# Fitting an antibody to a ubiquitin related modifier 1 family protein

How do you grip a surface built largely from leucine side chains and exposed backbone? Leucines offer nonpolar bulk, while backbone groups need precisely placed hydrogen bond partners. That is the problem at this site on a ubiquitin related modifier 1 family protein from Ruminiclostridium papyrosolvens.

Here is the target: MVNVEVSKAICDIGTRQIENSNITISEMLNLLSQESEVFRRNVFTEENEISSHILIFVNSSDYRAKGGADYVLNDNDDIKILALLGGG

And here is our starting antibody Fv: VH: EVQLVESGGGLVQPGGSLRLSCAASGFTLDDYFIHWVRQAPGKGLEWVASIHPRYGIISYADSVKGRFTISADTSKNTAYLQMNSLRAEDTAVYYCARSKPKIIEEDLALVPGEFEYWGQGTLVTVSS VL: DIQMTQSPSSLSASVGDRVTITCRASQSIDDFLAWYQQKPGKAPKLLIYSASTLQSGVPSRFSGSRSGTDFTLTISSLQPEDFATYYCQQTYNVLSTFGQGTKVEIK

Backbone model:
Amino acid sequence: MVNVEVSKAICDIGTRQIENSNITISEMLNLLSQESEVFRRNVFTEENEISSHILIFVNSSDYRAKGGADYVLNDNDDIKILALLGGG
Amino acid sequence: EVQLVESGGGLVQPGGSLRLSCAASGFTLDDYFIHWVRQAPGKGLEWVASIHPRYGIISYADSVKGRFTISADTSKNTAYLQMNSLRAEDTAVYYCARSKPKIIEEDLALVPGEFEYWGQGTLVTVSS
Amino acid sequence: DIQMTQSPSSLSASVGDRVTITCRASQSIDDFLAWYQQKPGKAPKLLIYSASTLQSGVPSRFSGSRSGTDFTLTISSLQPEDFATYYCQQTYNVLSTFGQGTKVEIK
């Protein structure tokens, strides 16, 4: 199980649990985007890139230090998706 | 000891370009926000742009979007402000400043935080 | 955008006076407000952050307070070195905004 917490500034969906730990950060973000259009619009640019005002922490480390969007989730990973206020 | 030193200011004609540098010492640049703040003669402080190199954050004031580009070279521990299409109203002392981002844990929100260290500024004069 | 309305724009005071400067945010910014002092020809210097926390090395005659979106910088007994311009700044979102400044002059 992977826990994913999402900032209310992005979308009011709270904490999600993901059973499939063999997916990437990119795939996780797409799953959450299918759940919420608001999530998709706040997290992705029109070019379908992750917004520069969104931060993703994997076990308290920025995901870019772990290889970025291609990082494969592991069981018991704690994922936090933060928003820079005023970004957009 | 934390220090920020700006350079690259000077006299330039309208429509011209300048590149400002903000050399950091006493800390690793990529762990902090670096901000550019300008002050026109006799006027108040105006935020211009911000970068956080590690998080890949870049933000601009509306007055400079499309004309100014903020960047950082972490191997030189230096931030830059490329200023193009300069106008008379861009005449100012340009400061760089550092802030440590803060997290509002209950909201999972990142805020820029206070500007704890400032350079001494570099003057840009845009005049024909 | 968060607007910071600072008042007064200037004031005259004597050494020993109690000086109060106010700043109002156009929306909630929690405690994310900073106060800066700037002397002519110098960079701004951080005095107070998080609305009321005194920066290291700043004299205790400076204090900050908050009531909702209204913020106050107080100098309890003005000293000769305190004649300067003071700015508030919201530090809540990245589109940073400063108040227009308050010039404190010798009466």
């Amino acid at each position: 199980m992977v826990n994913v917490e999402v900032s209310k500034a992005i979308c009011d969906i709270g904490t999600r649990q993901i059973e499939n730990s063999n997916i990437t950060i990119s795939e996780m973000l797409n799953l959450l985007s299918q759940e919420s259009e608001v999530f998709r619009r706040n997290v992705f640019t029109e070019e379908n890139e992750i917004s520069s005002h969104i931060l993703i922490f994997v076990n308290s480390s920025d995901y870019r230090a772990k290889g970025g969007a291609d990082y494969v989730l592991n069981d018991n990973d704690d994922i936090k998706i933060l928003a820079l206020l005023g970004g957009g | 000891e934390v220090q920020l030193v700006e350079s690259g200011g000077g006299l330039v004609q309208p429509g011209g370009s300048l590149r400002l540098s903000c050399a950091a010492s006493g800390f690793t640049l990529d762990d902090y926000f670096i901000h550019w703040v300008r002050q026109a003669p006799g006027k108040g402080l105006e935020w211009v742009a911000s970068i956080h190199p590690r998080y890949g954050i870049i933000s601009y004031a509306d007055s400079v979007k499309g004309r100014f580009t903020i960047s950082a070279d972490t191997s030189k521990n230096t931030a830059y402000l490329q200023m193009n299409s300069l106008r008379a109203e861009d005449t100012a002392v340009y400061y760089c400043a550092r802030s440590k981002p803060k997290i509002i844990e209950e909201d999972l929100a990142l805020v820029p935080g206070e500007f704890e260290y400032w350079g001494q500024g570099t003057l840009v004069t845009v005049s024909s | 955008d968060i607007q910071m309305t600072q008042s007064p724009s200037s004031l005259s005071a004597s050494v020993g006076d109690r000086v109060t400067i106010t700043c109002r945010a156009s929306q909630s910014i929690d405690d994310f407000l900073a106060w800066y002092q700037q002397k002519p020809g110098k960079a701004p210097k951080l005095l107070i952050y998080s609305a009321s926390t005194l920066q290291s090395g700043v004299p205790s005659r400076f204090s900050g307070s908050r009531s909702g979106t209204d913020f106050t910088l107080t100098i309890s007994s003005l000293q000769p070195e305190d004649f300067a311009t003071y700015y508030c700044q919201q530090t809540y979102n990245v589109l940073s905004t400063f108040g227009q400044g308050t010039k404190v002059e010798i009466k």

Every structure and every change in binding we discuss comes from computation, not experiment. HC and LC mark the antibody's heavy and light chains, each numbered sequentially; residues without a chain label belong to the target.

At the outset, CDR-H3 runs along the stretch from L82 to L85 and reaches across to S7. CDR-H2 meets the patch around L55 and F57, and CDR-L3 meets the tail near G86. We compare each candidate with the incumbent, the best design so far.

## HC I103P/L108Y

We begin in CDR-H3 with HC I103P/L108Y, a much poorer predicted binder. In the incumbent, both residues touch L82. HC L108 also lies against E5, V6 and S7 and hydrogen bonds with S7 and A83. The candidate has no reliable pose, so we can only infer that proline distorts the loop, tyrosine crowds its slot, or both.

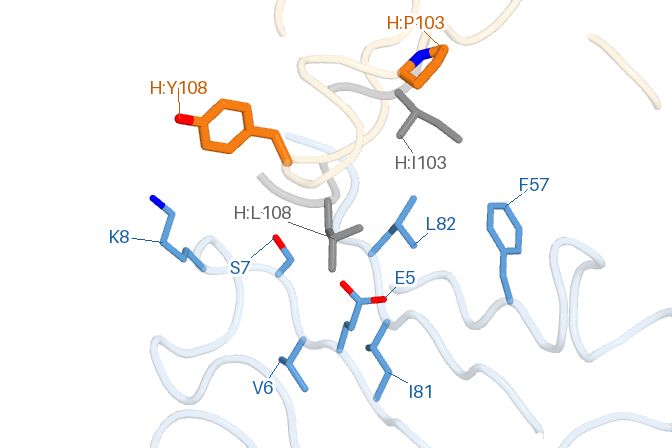
HC I103P/L108Y laid onto the earlier pose near S7, F57 and L82, with old side chains gray, new ones orange and target residues blue. Only one of the repeated predictions is pictured each time, with dashes for its possible hydrogen bonds; the text goes by what most predictions agree on, which may be fewer bonds.

## HC Y55F/D107S

With HC Y55F/D107S, predicted binding is weaker. In CDR-H2, phenylalanine keeps the tyrosine's packing on L55 and F57 and its backbone hydrogen bond to R64, but loses D62. In CDR-H3, the serine retains the bond to S7 and adds backbone pairing with K8. HC F33 reaches L84, yet HC L108 loses V6, L82 and its bond with A83, apparently a poor trade.

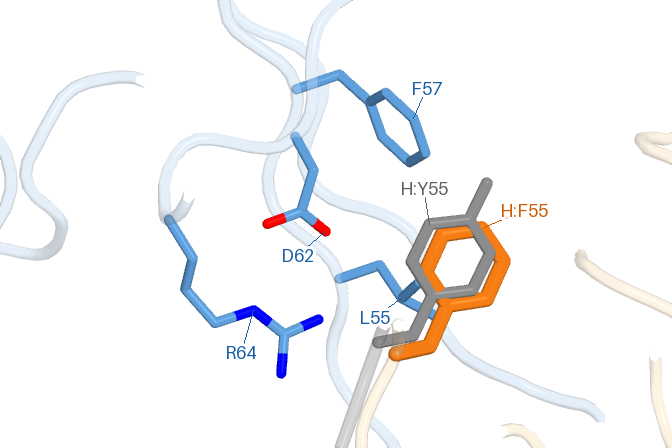
HC Y55F beside L55, F57, D62 and R64.

## HC Y55T/L108H

HC Y55T/L108H is predicted to weaken binding sharply, and no dependable pose emerges. Threonine probably cannot span L55, F57 and D62 as the ring does, while histidine brings polarity where leucine meets V6 and L82. Either could be responsible.

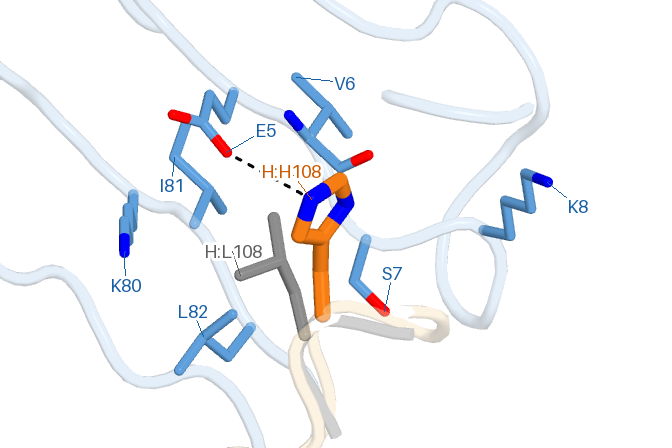
HC L108H among E5, V6, S7, K80 and L82.

## HC I57V/D107N

Next comes HC I57V/D107N, expected to be a weaker binder. The CDR-H2 valine keeps L84 and adds L55; the asparagine keeps S7 and both touches and pairs with K8. Again HC F33 gains L84 while HC L108 loses V6, L82 and A83. Both candidates replacing HC D107 show this shift, which suggests that the aspartate helps seat the loop, though neither isolates it.

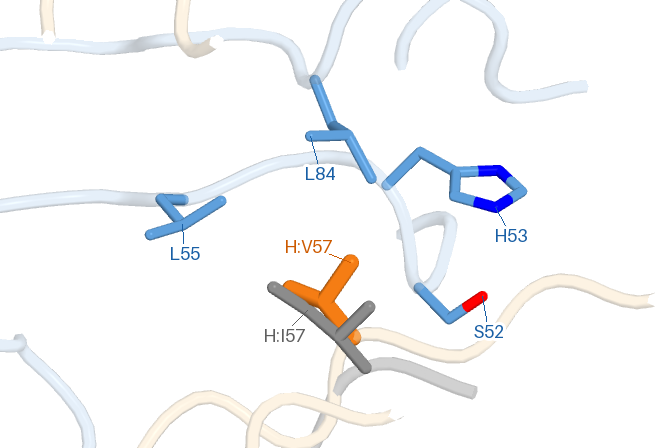
HC I57V with S52, H53, L55 and L84.

## HC A109K

HC A109K alone makes a far poorer predicted binder. The original CDR-H3 alanine rests against L85, and with lysine the complex cannot be placed confidently. A long, charged side chain seems ill suited to that nonpolar neighbor.

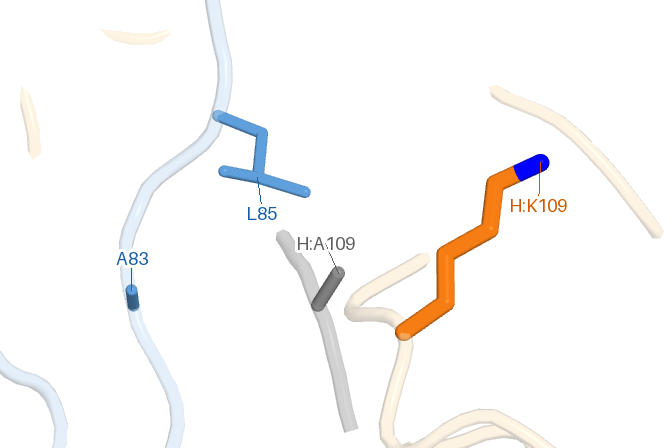
HC A109K next to A83 and L85.

## HC L110N/LC N93Y

For HC L110N/LC N93Y, predicted binding is much weaker, with no trustworthy pose. HC L110 normally contacts L55 and L84 while its backbone pairs with A83 and L85. Asparagine would put a polar amide between those leucines. In CDR-L3, tyrosine might also crowd the place where LC N93 meets L85 and G86.

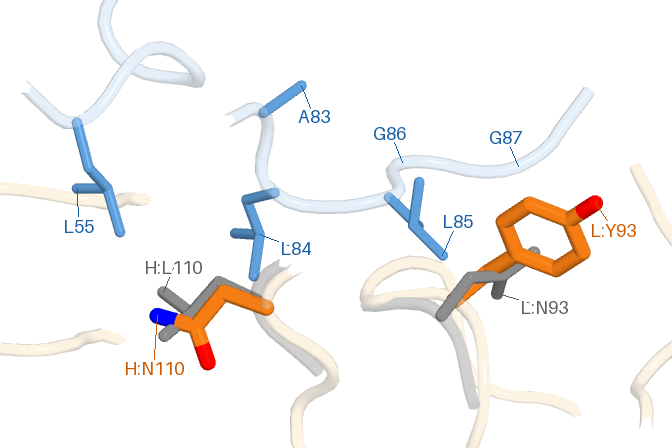
HC L110N/LC N93Y around L55, L84, L85 and G86.

## LC V94I

LC V94I, in CDR-L3, is predicted to strengthen binding. Both residues touch L84 and G86 and pair with the backbone of L85. With the partners unchanged, the extra carbon plausibly just fills the space better. This candidate becomes the incumbent.

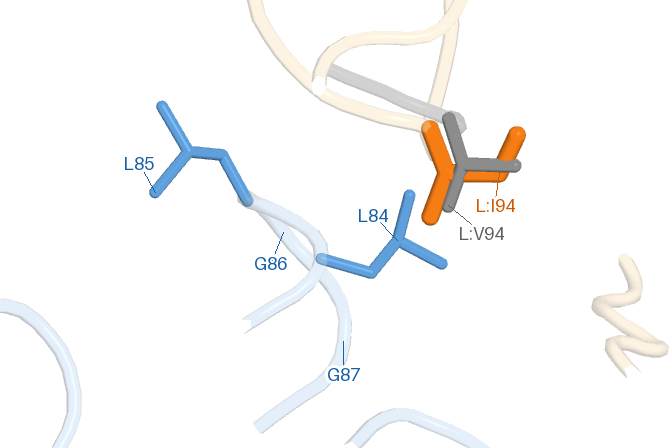
LC V94I alongside L84, L85, G86 and G87.

## HC G56Y/L108V

HC G56Y/L108V is expected to be a far weaker binder and yields no convincing pose. The CDR-H2 glycine only grazes S52 and R64, and a ring may not fit there. Valine may fall short of the leucine's reach, which now includes K80. Larger, polar and smaller replacements for HC L108 have all fared badly, but always alongside another substitution.

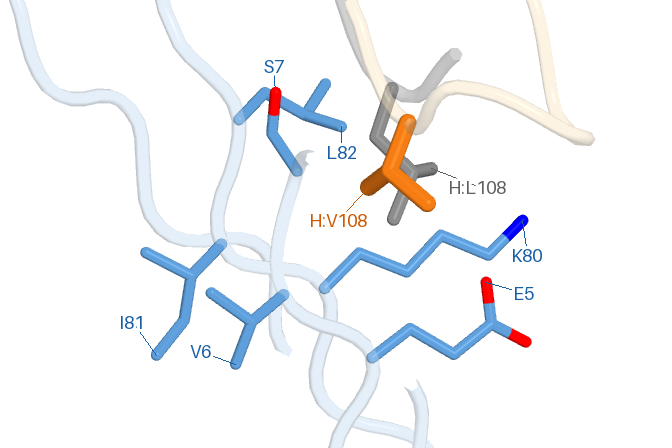
HC L108V near E5, V6, S7, K80 and L82.

## HC E105R/LC Y92D

Now take HC E105R/LC Y92D: predicted binding is far weaker, and the pose is unresolved. The CDR-H3 glutamate lightly brushes K80, so arginine could introduce repulsion. In CDR-L3, aspartate replaces a ring lying on L85 with a small charged group. We cannot separate those effects.

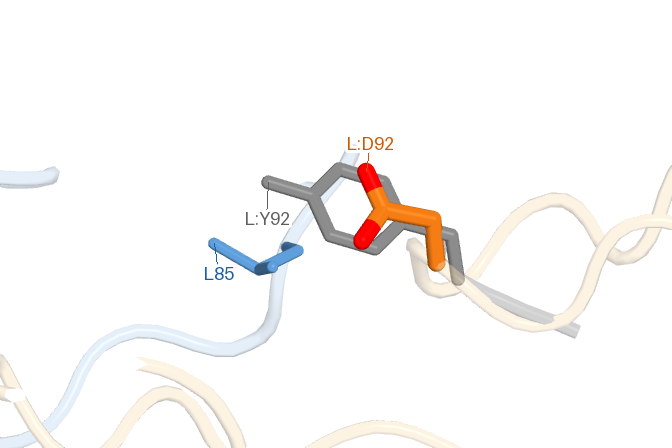
LC Y92D laid onto the earlier pose beside L85.

## HC L110V/LC Y92F

HC L110V/LC Y92F leaves predicted binding about the same. Valine keeps L55, L84 and the backbone pairing, and adds L82. Phenylalanine still covers L85, suggesting that the tyrosine hydroxyl is dispensable. HC I58 gains a hydrogen bond to S52 and HC I103 reaches F57, without net benefit. The incumbent stays.

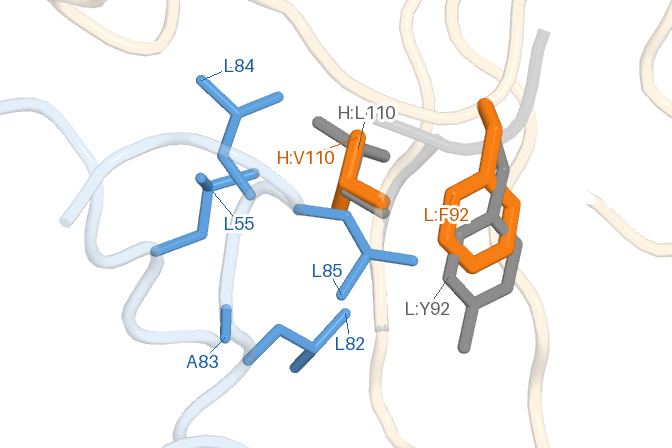
HC L110V/LC Y92F with L55, L82, L84 and L85.

## HC I57Y/LC N93K

HC I57Y/LC N93K is a much poorer predicted binder. The incumbent's isoleucine only skims S52, H53, L55 and L84; tyrosine presses on H53 and L84. Lysine trades L85 for G87 while keeping G86. New contacts appear, including a salt bridge from HC E105 to K80. But HC Y55 loses F57, HC I58 its bond to H53, and HC L108 its hold on L82. Those losses seem to matter more.

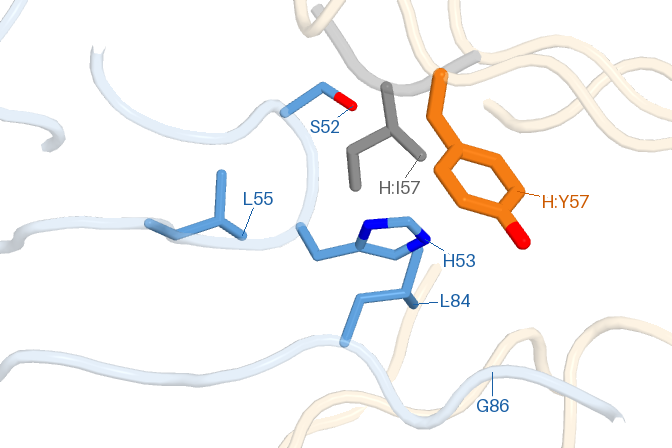
HC I57Y near S52, H53, L55 and L84.

## HC A109V/V111I

With HC A109V/V111I, predicted binding is stronger. Both CDR-H3 positions contact L85 before and after, and HC I103 gains F57. Modestly larger hydrocarbons probably enclose L85 more snugly, without the charge that lysine brings to HC 109. Neither substitution earns the credit alone, and both join LC V94I in the incumbent.

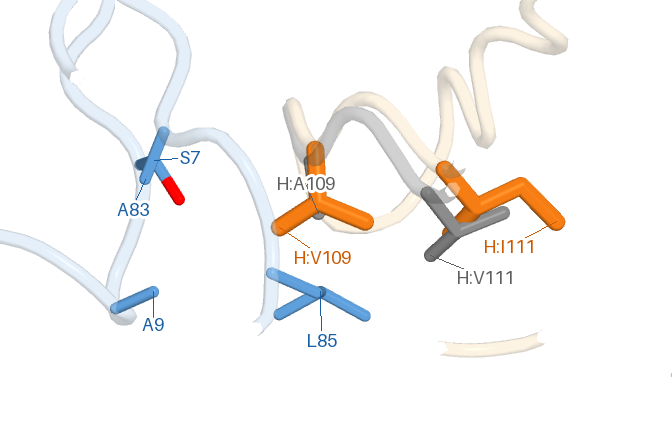
HC A109V/V111I with S7, A9, A83 and L85.

## LC N93I

LC N93I makes little difference to predicted binding. Isoleucine meets L85 and G86, just as asparagine does. Elsewhere, HC I57 swaps L84 for L55, HC L108 loses V6, and LC I94 loses G86. Added hydrophobicity here brings no net gain, so we keep asparagine.

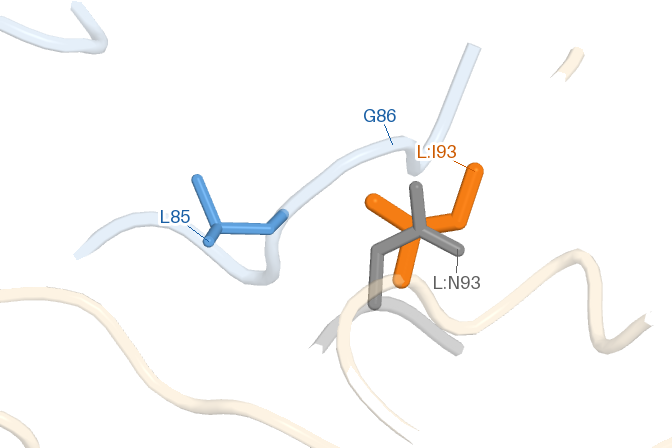
LC N93I beside L85 and G86.

## HC H52L/LC D31S

HC H52L/LC D31S is a better predicted binder. Neither position, in CDR-H2 and CDR-L1 respectively, touches the target steadily before or after, and HC I57 loses its contact with L84. The contacts do not explain this result; an indirect effect on loop shape or charge is possible. Both substitutions enter the incumbent.

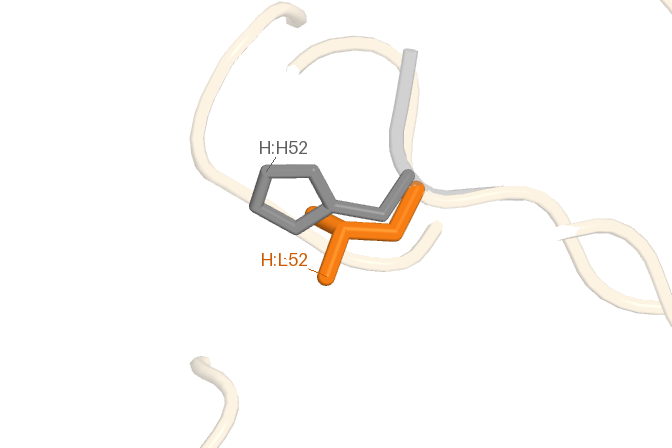
HC H52L, with no target residue close enough to be drawn.

## HC L110T

HC L110T is predicted to weaken binding greatly. Threonine keeps the backbone pairing and L84 but loses L55, while HC S59 gains a hydrogen bond to H53. Recall that similarly sized valine is tolerated in an earlier pair, whereas the asparagine candidate fares badly. Polarity, more than size, looks like the problem.

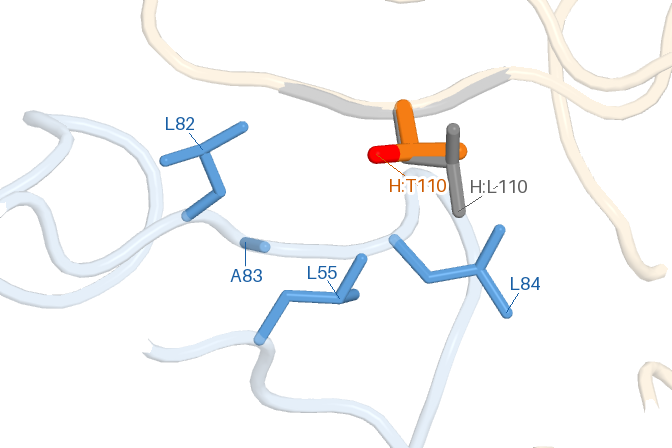
HC L110T among L55, L82, A83 and L84.

## HC K100D

After HC K100D, predicted binding is essentially unchanged. This reverses a charge in CDR-H3, but neither side chain has a lasting target contact, which may explain the indifference. The incumbent stands.

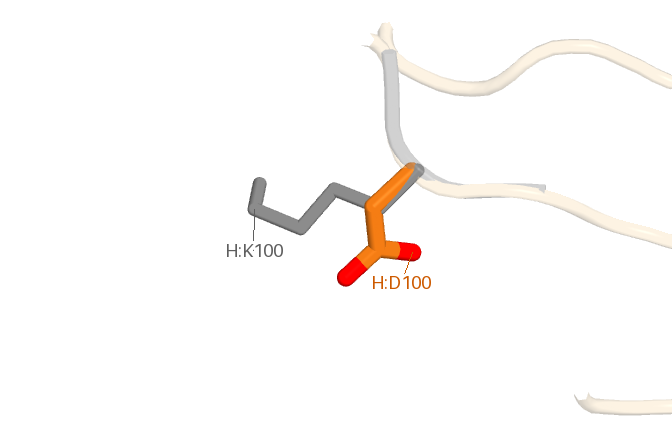
HC K100D, with no target residue near enough to be shown.

## HC R54K/LC N93I

HC R54K/LC N93I is expected to bind about as well as the incumbent. In CDR-H2, lysine just grazes R64, where arginine has no steady contact. LC I93 firms up the asparagine's now faint contact with L85 and G86, again without a net gain. We adopt neither.

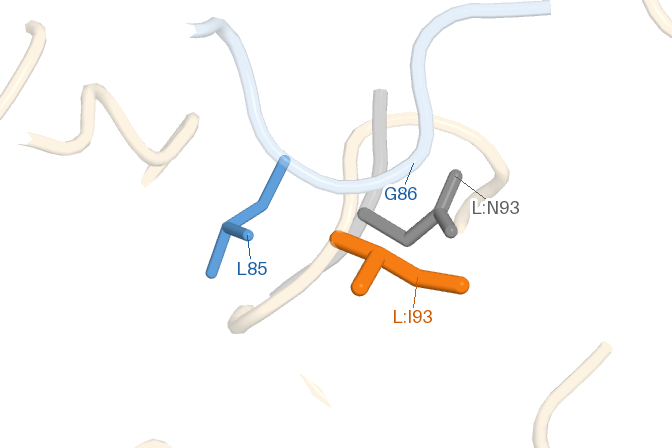
LC N93I against L85 and G86.

## What this target wants

The best design overall carries HC H52L/A109V/V111I and LC D31S/V94I. It is a far better predicted binder than the start, with a confidently modelled interface.

Its sequence is: VH: EVQLVESGGGLVQPGGSLRLSCAASGFTLDDYFIHWVRQAPGKGLEWVASILPRYGIISYADSVKGRFTISADTSKNTAYLQMNSLRAEDTAVYYCARSKPKIIEEDLVLIPGEFEYWGQGTLVTVSS VL: DIQMTQSPSSLSASVGDRVTITCRASQSIDSFLAWYQQKPGKAPKLLIYSASTLQSGVPSRFSGSRSGTDFTLTISSLQPEDFATYYCQQTYNILSTFGQGTKVEIK

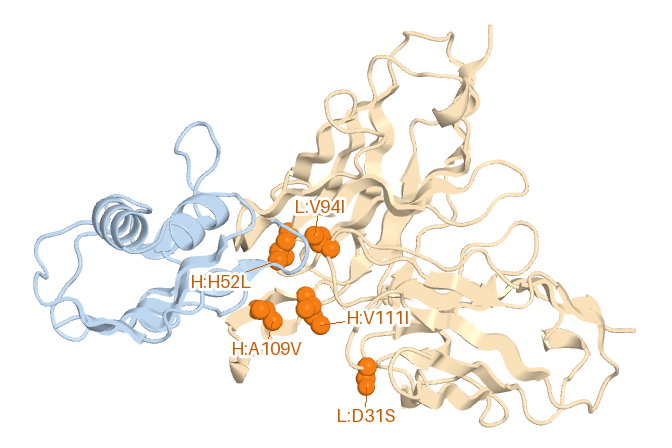
The whole final complex, with the target pale blue, the binder pale orange and side chains that differ from the start as orange spheres.

The predictions favor preserved backbone pairing surrounded by closely fitted nonpolar side chains. HC L108 pairs with A83, HC L110 with A83 and L85, and LC I94 with L85. They favor keeping leucine at HC 108, with its neighbor HC D107, and leucine or perhaps valine at HC 110. Around L84 and L85, they reward modest growth: valine at HC 109 together with isoleucine at HC 111, and isoleucine at LC 94. The retained HC Y55 and HC I103 cover F57, and an aromatic ring at LC 92 covers L85. HC L52 and LC S31 are favored as a pair, for reasons the contacts leave open.

The clearest things to avoid are lysine at HC 109 and a polar side chain at HC 110. Paired substitutions also caution against proline at HC 103, charge at LC 92, and bulky rings at HC 56 or HC 57. In these predictions, extra contacts count for little when they come at the cost of HC L108's grip on the target.